Side-chain replacements in a minibinder against an archaeal ASCH domain-containing protein

The starting design is a 93-residue helical minibinder that rests its first two helices against an ASCH domain-containing protein from a Candidatus Bathyarchaeota archaeon. All structures and outcomes described here are computed predictions, and none comes from experiment.

Target sequence: MPLFMVKKEAFDSCRFGKRDVDLRAVKPQWKNSKVGDIATIQCGRNLLRKRITKVHRGSLARIFKDVNYKRIFPEASTVFEAVRATRELYPDADEFMAFELEDII

Starting design: QLSEEERQAAELRILEFFERQMQQLLRLGREAARRGQRGLARRAYRLKRMLQYAEANFGGDLAYAREILRRVEREIARLARRARRARRRRRRR

Backbone model:
């Protein structure tokens, strides 16, 4: 059951449905997460639970071809702003996963 | 004059080219490192990092991005030729 720690802005975007995809560098703690798994999105003490409905894996170009970048970074105006945000989080990663999420209720 | 859809498609194609070149540089660097060609490996990794920075920071200027990609394509070719020549010299041992 993956835990996705996020900053307040990303948490609020998830809470209000603007952000329904979570993008991560491939790492052991979520690389085996699959469709149907329950993901926890956390900011401080606040938690949201979402169901994983689809998993994408590949380069950023592959991810953003399959997933509109605004679903991950709603404030971005171009895909390159989304790339910059991703590289700031994961400067050394070359492979990524995107988890499409839906509300459980 | 480009529609929003056409601009987004162009941006995704350029992103694809950046990442294709970064993958080529990683392959060259890993192969060079595996063969003990440490100078070539360092050059490939440095160029990959420069390209990654440009991908994230070129400000959406597609013409500038294409110029970067053309220049790096030539550098990749130069590195590949150097790796092949260095491999031939090692076979003489």
């Amino acid at each position: 059951m993956p835990l996705f720690m996020v900053k307040k802005e990303a948490f609020d975007s998830c809470r209000f449905g603007k952000r329904d995809v979570d993008l991560r560098a491939v790492k052991p703690q979520w690389k085996n997460s699959k469709v149907g798994d329950i993901a926890t999105i956390q900011c401080g003490r606040n938690l949201l639970r979402k169901r994983i409905t689809k998993v994408h894996r590949g380069s950023l170009a592959r991810i953003f071809k399959d997933v509109n970048y605004k679903r991950i970074f709603p404030e971005a105006s171009t895909v390159f702003e989304a790339v910059r945000a991703t590289r700031e989080l994961y400067p050394d990663a070359d492979e990524f996963m995107a988890f499409e999420l839906e509300d459980i209720i | 004059q480009l529609s929003e859809e056409e601009r987004q498609a162009a941006e995704l194609r350029i992103l694809e080219f950046f990442e294709r070149q970064m993958q080529q540089l990683l392959r060259l660097g890993r192969e060079a490192a595996r063969r003990g060609q440490r100078g070539l490996a360092r050059r490939a990794y440095r160029l990959k990092r420069m390209l990654q920075y440009a991908e994230a920071n070129f400000g959406g200027d597609l013409a500038y991005a294409r110029e970067i990609l053309r220049r790096v394509e030539r550098e990749i070719a130069r590195l590949a030729r150097r790796a092949r020549r260095a491999r031939r010299r090692r076979r003489r041992r």

On binder helix 1, E11, L12, I14 and L15 cover a largely nonpolar target patch around F64 and F80. Further along, E19 hydrogen-bonds to target S59 and L26 meets target D94. Helix 2 brings K48, Q52, E55 and A56 against target V83, R84, R87, P91 and D94, and the following loop sets F58 against target F80. Each mutant is made from and compared with the incumbent, the best design so far, initially the starting design.

1. F58L is expected to leave affinity about the same. Leucine meets target F80 as phenylalanine does, suggesting that this loop position does not require an aromatic ring. Binder E11 gains contact with target V79 while L15 loses target F64 and F80. The starting design stays.

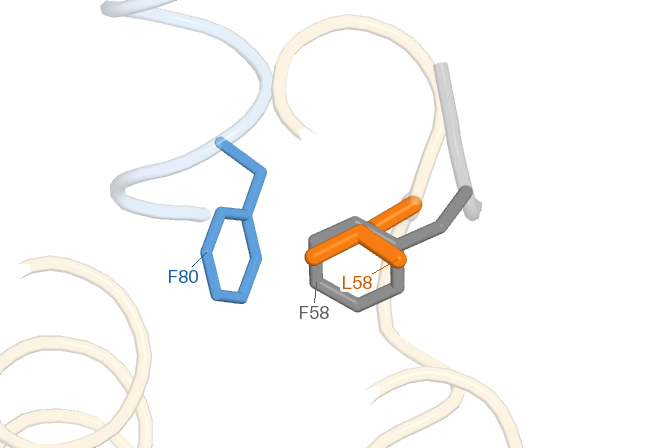
F58L beside target F80, with the old side chain gray, the new one orange and target residues blue. In every panel, a dashed line is a polar contact in that particular model; the text follows the consensus of the predictions, so the two can differ.

2. L12D/I14F is expected to reduce affinity greatly. The original helix 1 side chains lie against target F64 and F80, respectively, but the mutant cannot be placed reliably. A carboxylate beside a nonpolar surface and a bulky ring in place of isoleucine are both plausible causes.

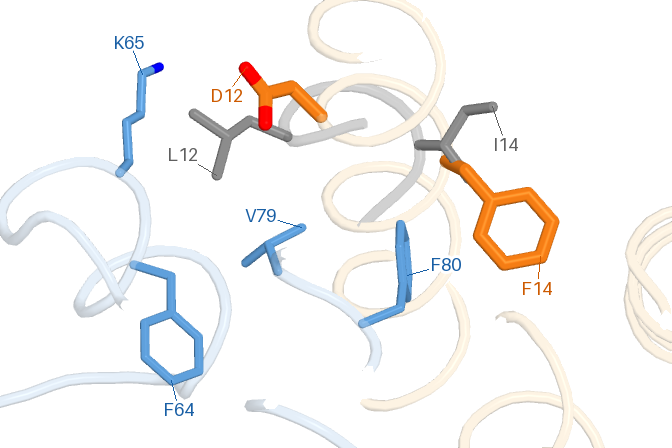
L12D/I14F with target F64, K65, V79 and F80.

3. For E11Y/E19R, a large drop in affinity is expected, and the binding pose is uncertain. In the incumbent, E11 touches target T78 and F80, while E19 hydrogen-bonds to target S59 and the L60 and A61 backbone and pairs with target R87. Arginine probably suits these hydrogen-bond donors and their positive neighbor poorly, though the tyrosine may contribute.

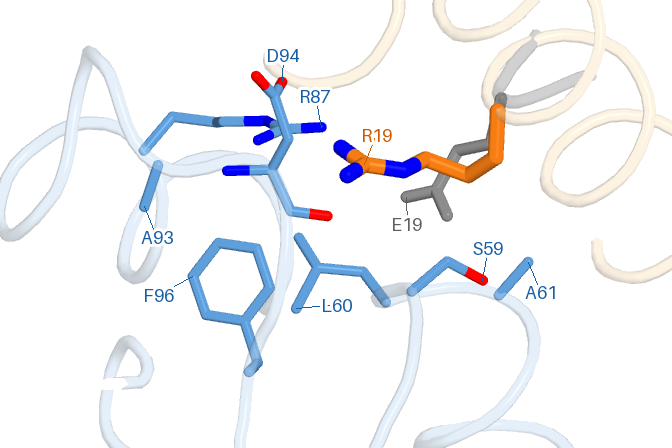
E19R, laid onto the earlier design's pose, with target S59, L60, A61 and R87.

4. K48P/E55L is expected to have little net effect on affinity. These helix 2 replacements remove salt bridges to target D94 and R87, and L55 meets target F80 instead of V83. The bridges may be dispensable, or new contacts, including a hydrogen bond from binder Q8 to target N68, may compensate. Neither replacement is kept.

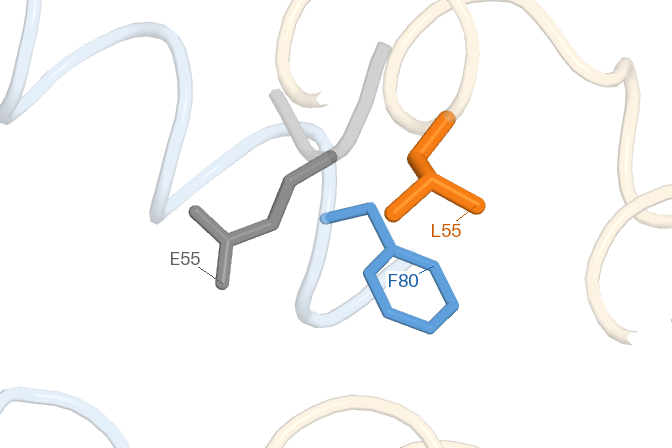
E55L and target F80, with the old binder laid onto the new pose.

5. E11L/Q52R is expected to reduce affinity sharply. R52 keeps the hydrogen bond to the target P91 backbone and gains a salt bridge with target D92. However, L11 moves from target T78 and F80 to V79, binder I14 and L15 both lose target F80, and L15 also loses target F64. The new charge pair apparently cannot offset this loosening of helix 1.

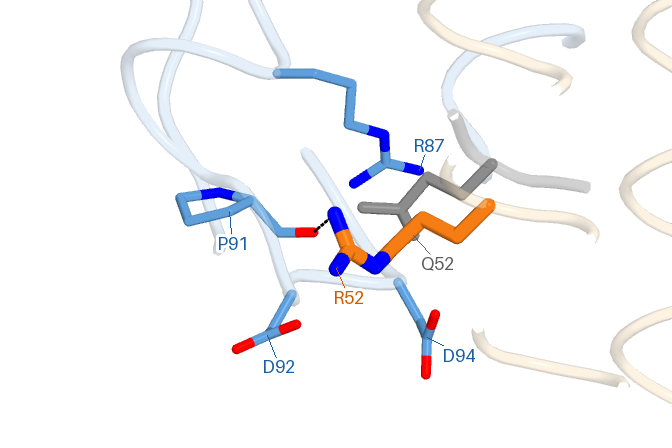
Q52R with target R87, P91, D92 and D94.

6. E11Q/E19D is expected to enhance affinity, and this mutant becomes the incumbent. Q11 keeps target T78 and F80 without carrying a charge. The shorter D19 retains target S59 and A61 but gives up the backbone hydrogen bonds and the salt bridge to target R87. That arginine also loses its bridge to binder E55, instead hydrogen-bonding to Q52 and touching A56. A neutral amide may suit the nonpolar patch better, but the two replacements cannot be credited separately.

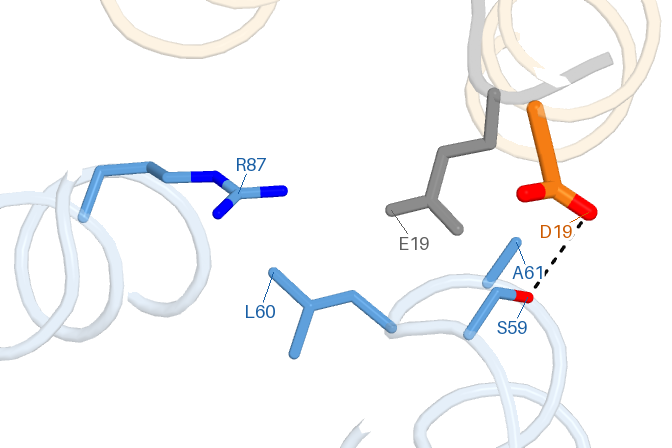
E19D with target S59, L60, A61 and R87.

7. Reduced affinity is expected for L15I/N57M. I15 exchanges target F64 for V79, F80 and V83, and M57 makes no stable contact where asparagine grazes target R84. Binder Q52 loses its hydrogen bond to target R87, and A56 loses contact with that residue. The broader reach of I15 may not repay these losses.

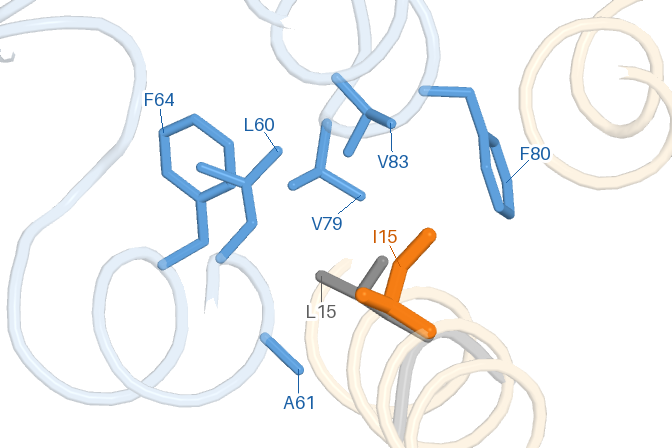
L15I with target A61, F64, V79, F80 and V83.

8. F58M is expected to reduce affinity. Methionine still meets target F80, but the same links from binder Q52 and A56 to target R87 disappear. Since leucine is tolerated here in the starting design, methionine's flexibility may matter more than the missing ring.

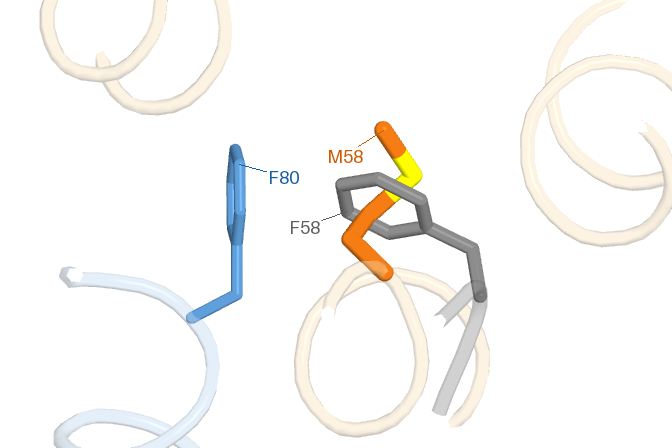
F58M beside target F80.

9. With A56F, affinity is expected to fall. The ring on helix 2 touches target R84, R87 and E88, and binder E55 regains its salt bridge to target R87. Lost are the hydrogen bonds from the backbone at position 56 to target R84 and from binder Q52 to target R87. A small side chain probably lets the helices approach more comfortably.

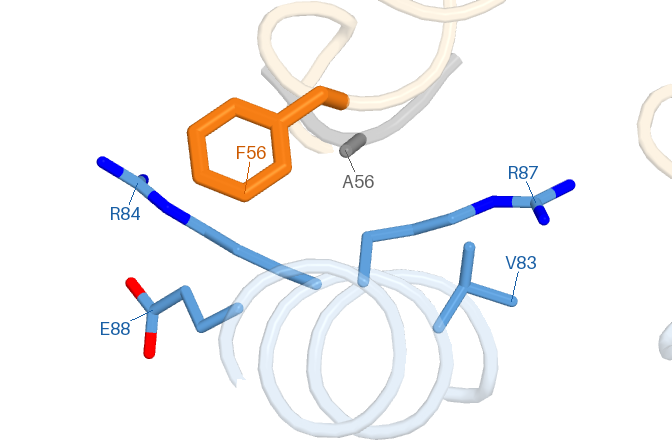
A56F with target V83, R84, R87 and E88.

10. L26H/Q52F is expected to reduce affinity substantially. H26 only grazes target D94, which leucine contacts more fully. F52 lies against target R87 but cannot hydrogen-bond to it or to the P91 backbone, and binder A56 loses target R87. Either the ring's bulk or the weakened contact at position 26 could be responsible.

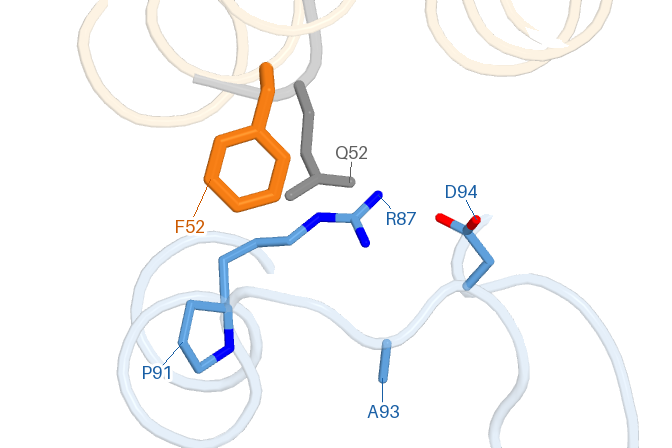
Q52F with target R87, P91, A93 and D94.

11. A large reduction in affinity is expected from Q11H/F58Y. Y58 stays against target F80, but H11 leaves target T78 and F80 for V79. Binder I14 also loses target F80, and the links from Q52 to target R87 and A56 to target R84 weaken. As in mutant 5, helix 1 seems to shift off F80, although the added hydroxyl may also interfere.

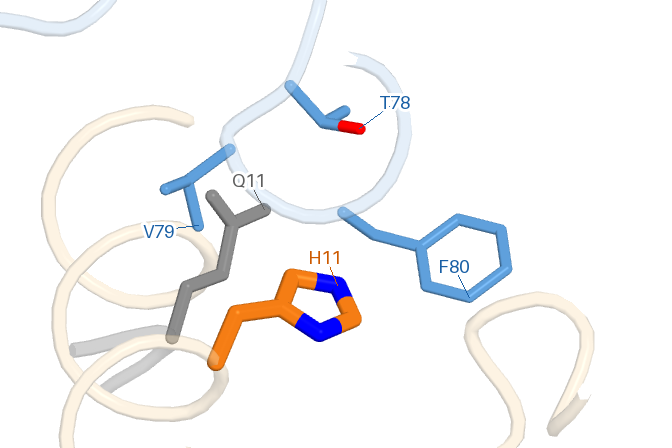
Q11H with target T78, V79 and F80.

12. L12Q is expected to be roughly neutral for affinity. Leucine only brushes target F64 and V79 in this incumbent, whereas glutamine hydrogen-bonds to the target A61 backbone and touches K65. This edge position appears to accept an uncharged polar residue, but the replacement is not carried forward.

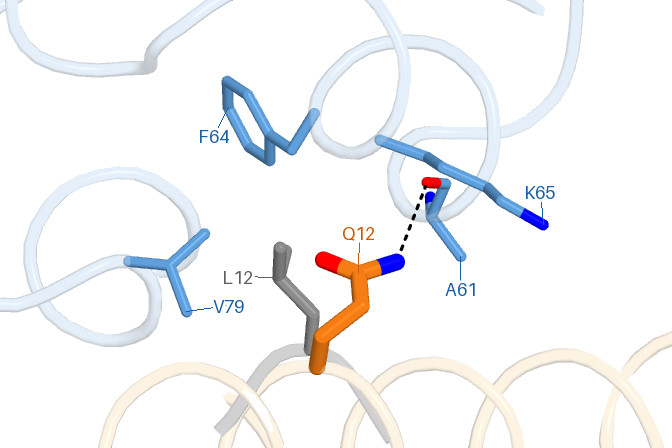
L12Q with target A61, F64, K65 and V79.

13. L15K/F58W is expected to reduce affinity severely, and no dependable pose emerges. The incumbent's L15 rests against target A61 and F64, and its F58 against target F80. Burying lysine in this nonpolar patch is probably costly, and tryptophan may crowd the loop contact.

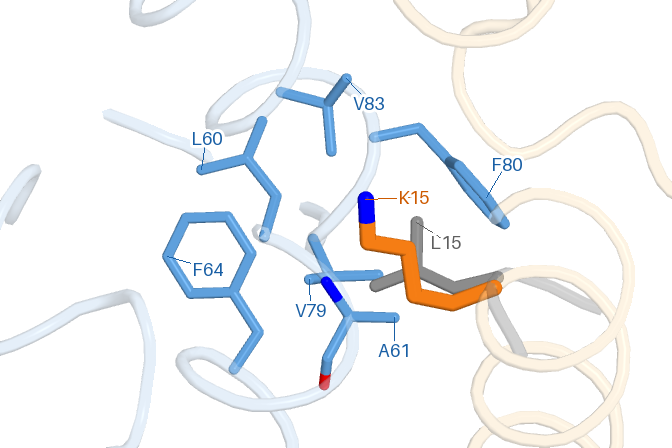
L15K, laid onto the earlier design's pose, with target A61, F64, V79, F80 and V83.

14. Q52I is expected to enhance affinity and is carried forward in the new incumbent. Isoleucine remains against target R87 while giving up the hydrogen bonds to it and to the P91 backbone, so these are not essential. Binder A56 loses target R84, but Q11 and L15 gain target V79, and L15 also reaches target V83. A compact, branched side chain may fit the arginine's aliphatic stem and let helix 1 settle more closely.

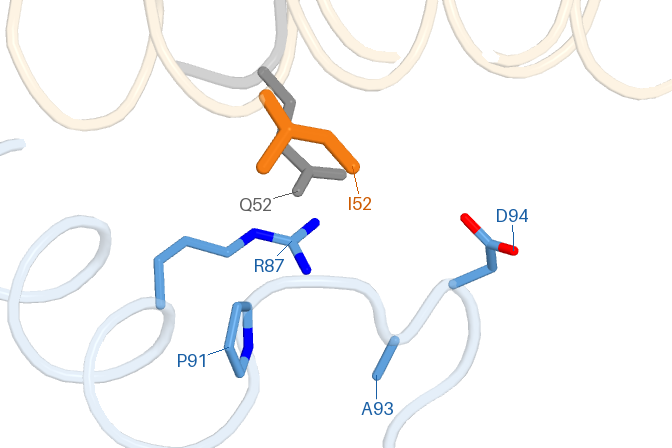
Q52I with target R87, P91, A93 and D94.

15. No appreciable change in affinity is expected for R92D. This binder position lies on helix 3, where neither side chain makes a lasting target contact, which probably explains the indifference to charge reversal. The incumbent stands.

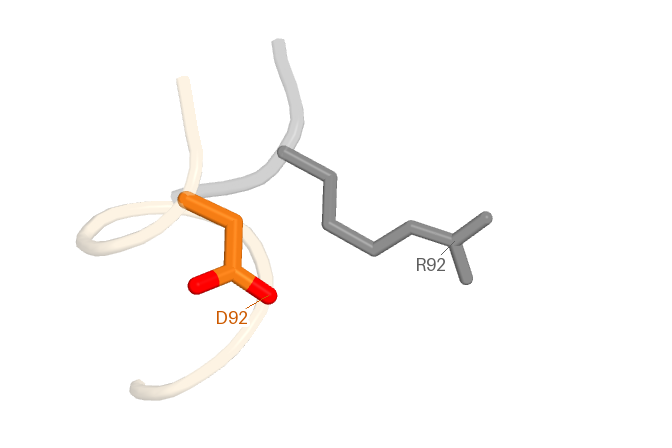
R92D, with no target residue near enough to be drawn.

16. D19T/I52K is expected to reduce affinity greatly. T19 loses the hydrogen bond to target S59 and only skims A61. K52 forms a salt bridge with target D94 and a hydrogen bond to the D92 backbone, but brings its positive charge close to target R87. Binder L15 loses target V79, and L26 loses target D94. Repulsion and the weakened hold at position 19 may together outweigh the new polar contacts.

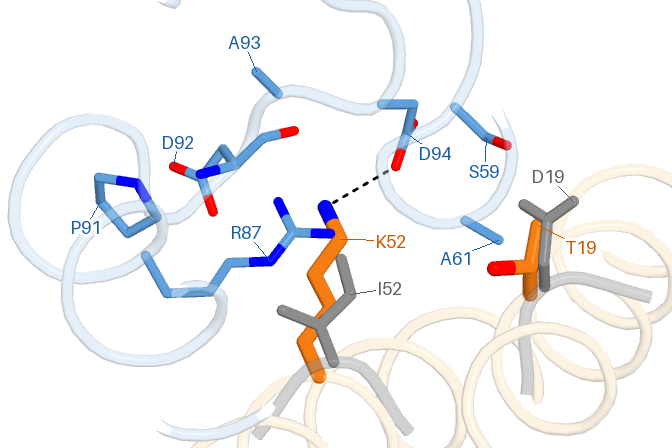
D19T/I52K with target S59, A61, R87, D92 and D94.

17. For D19F/R49K, affinity is expected to drop steeply. F19 touches target S59 without hydrogen-bonding and loses A61, while binder I14, L15 and L26 lose target F80, F64 and D94, respectively. Position 49 only grazes target D92 with either side chain, so the ring at position 19 is the likelier, though unproven, cause.

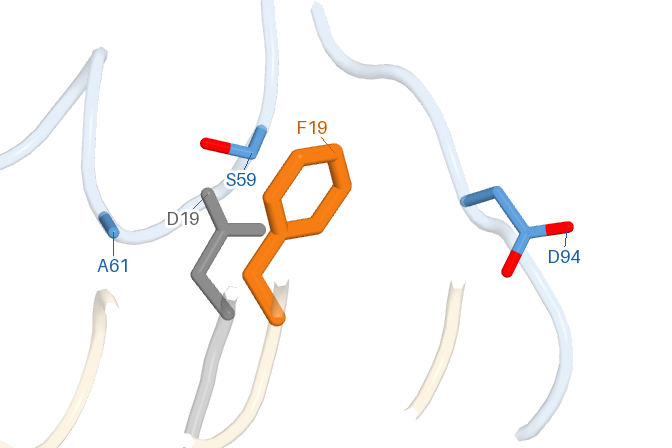
D19F with target S59, A61 and D94.

The best design overall is mutant 14, which carries E11Q/E19D/Q52I. Its interface is modelled with confidence, and its predicted affinity is much higher than that of the starting design.

Final design: QLSEEERQAAQLRILEFFDRQMQQLLRLGREAARRGQRGLARRAYRLKRMLIYAEANFGGDLAYAREILRRVEREIARLARRARRARRRRRRR

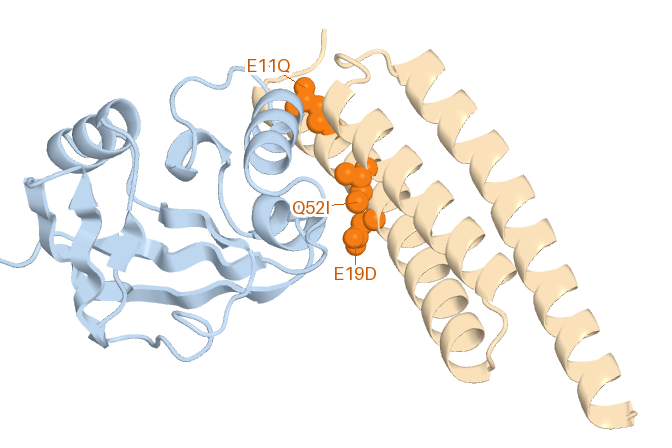
The final complex, with the target pale blue, the binder pale orange and side chains that differ from the start shown as orange spheres.

The predictions favor a binder that keeps the target's F64, V79, F80 and V83 patch covered, using leucine at 15, isoleucine at 14 and glutamine at 11. Position 58 suits phenylalanine or leucine better than methionine, and position 12 tolerates glutamine. Beside the patch, the preferred residue at 19 is aspartate, hydrogen-bonded to target S59. Against target R87, the predictions favor compact nonpolar side chains, isoleucine at 52 and alanine at 56. Binder L26 and K48 meet target D94 and E16 pairs with target K65, though mutant 4 suggests that the K48 salt bridge is optional.

The predictions disfavor a bulky ring at 56 and, on the evidence of paired replacements only, charge at 12 or 15, positive or aromatic residues at 52, and loss of the carboxylate at 19. New salt bridges do not rescue predicted affinity in mutants where helix 1 loses its hold on the nonpolar patch.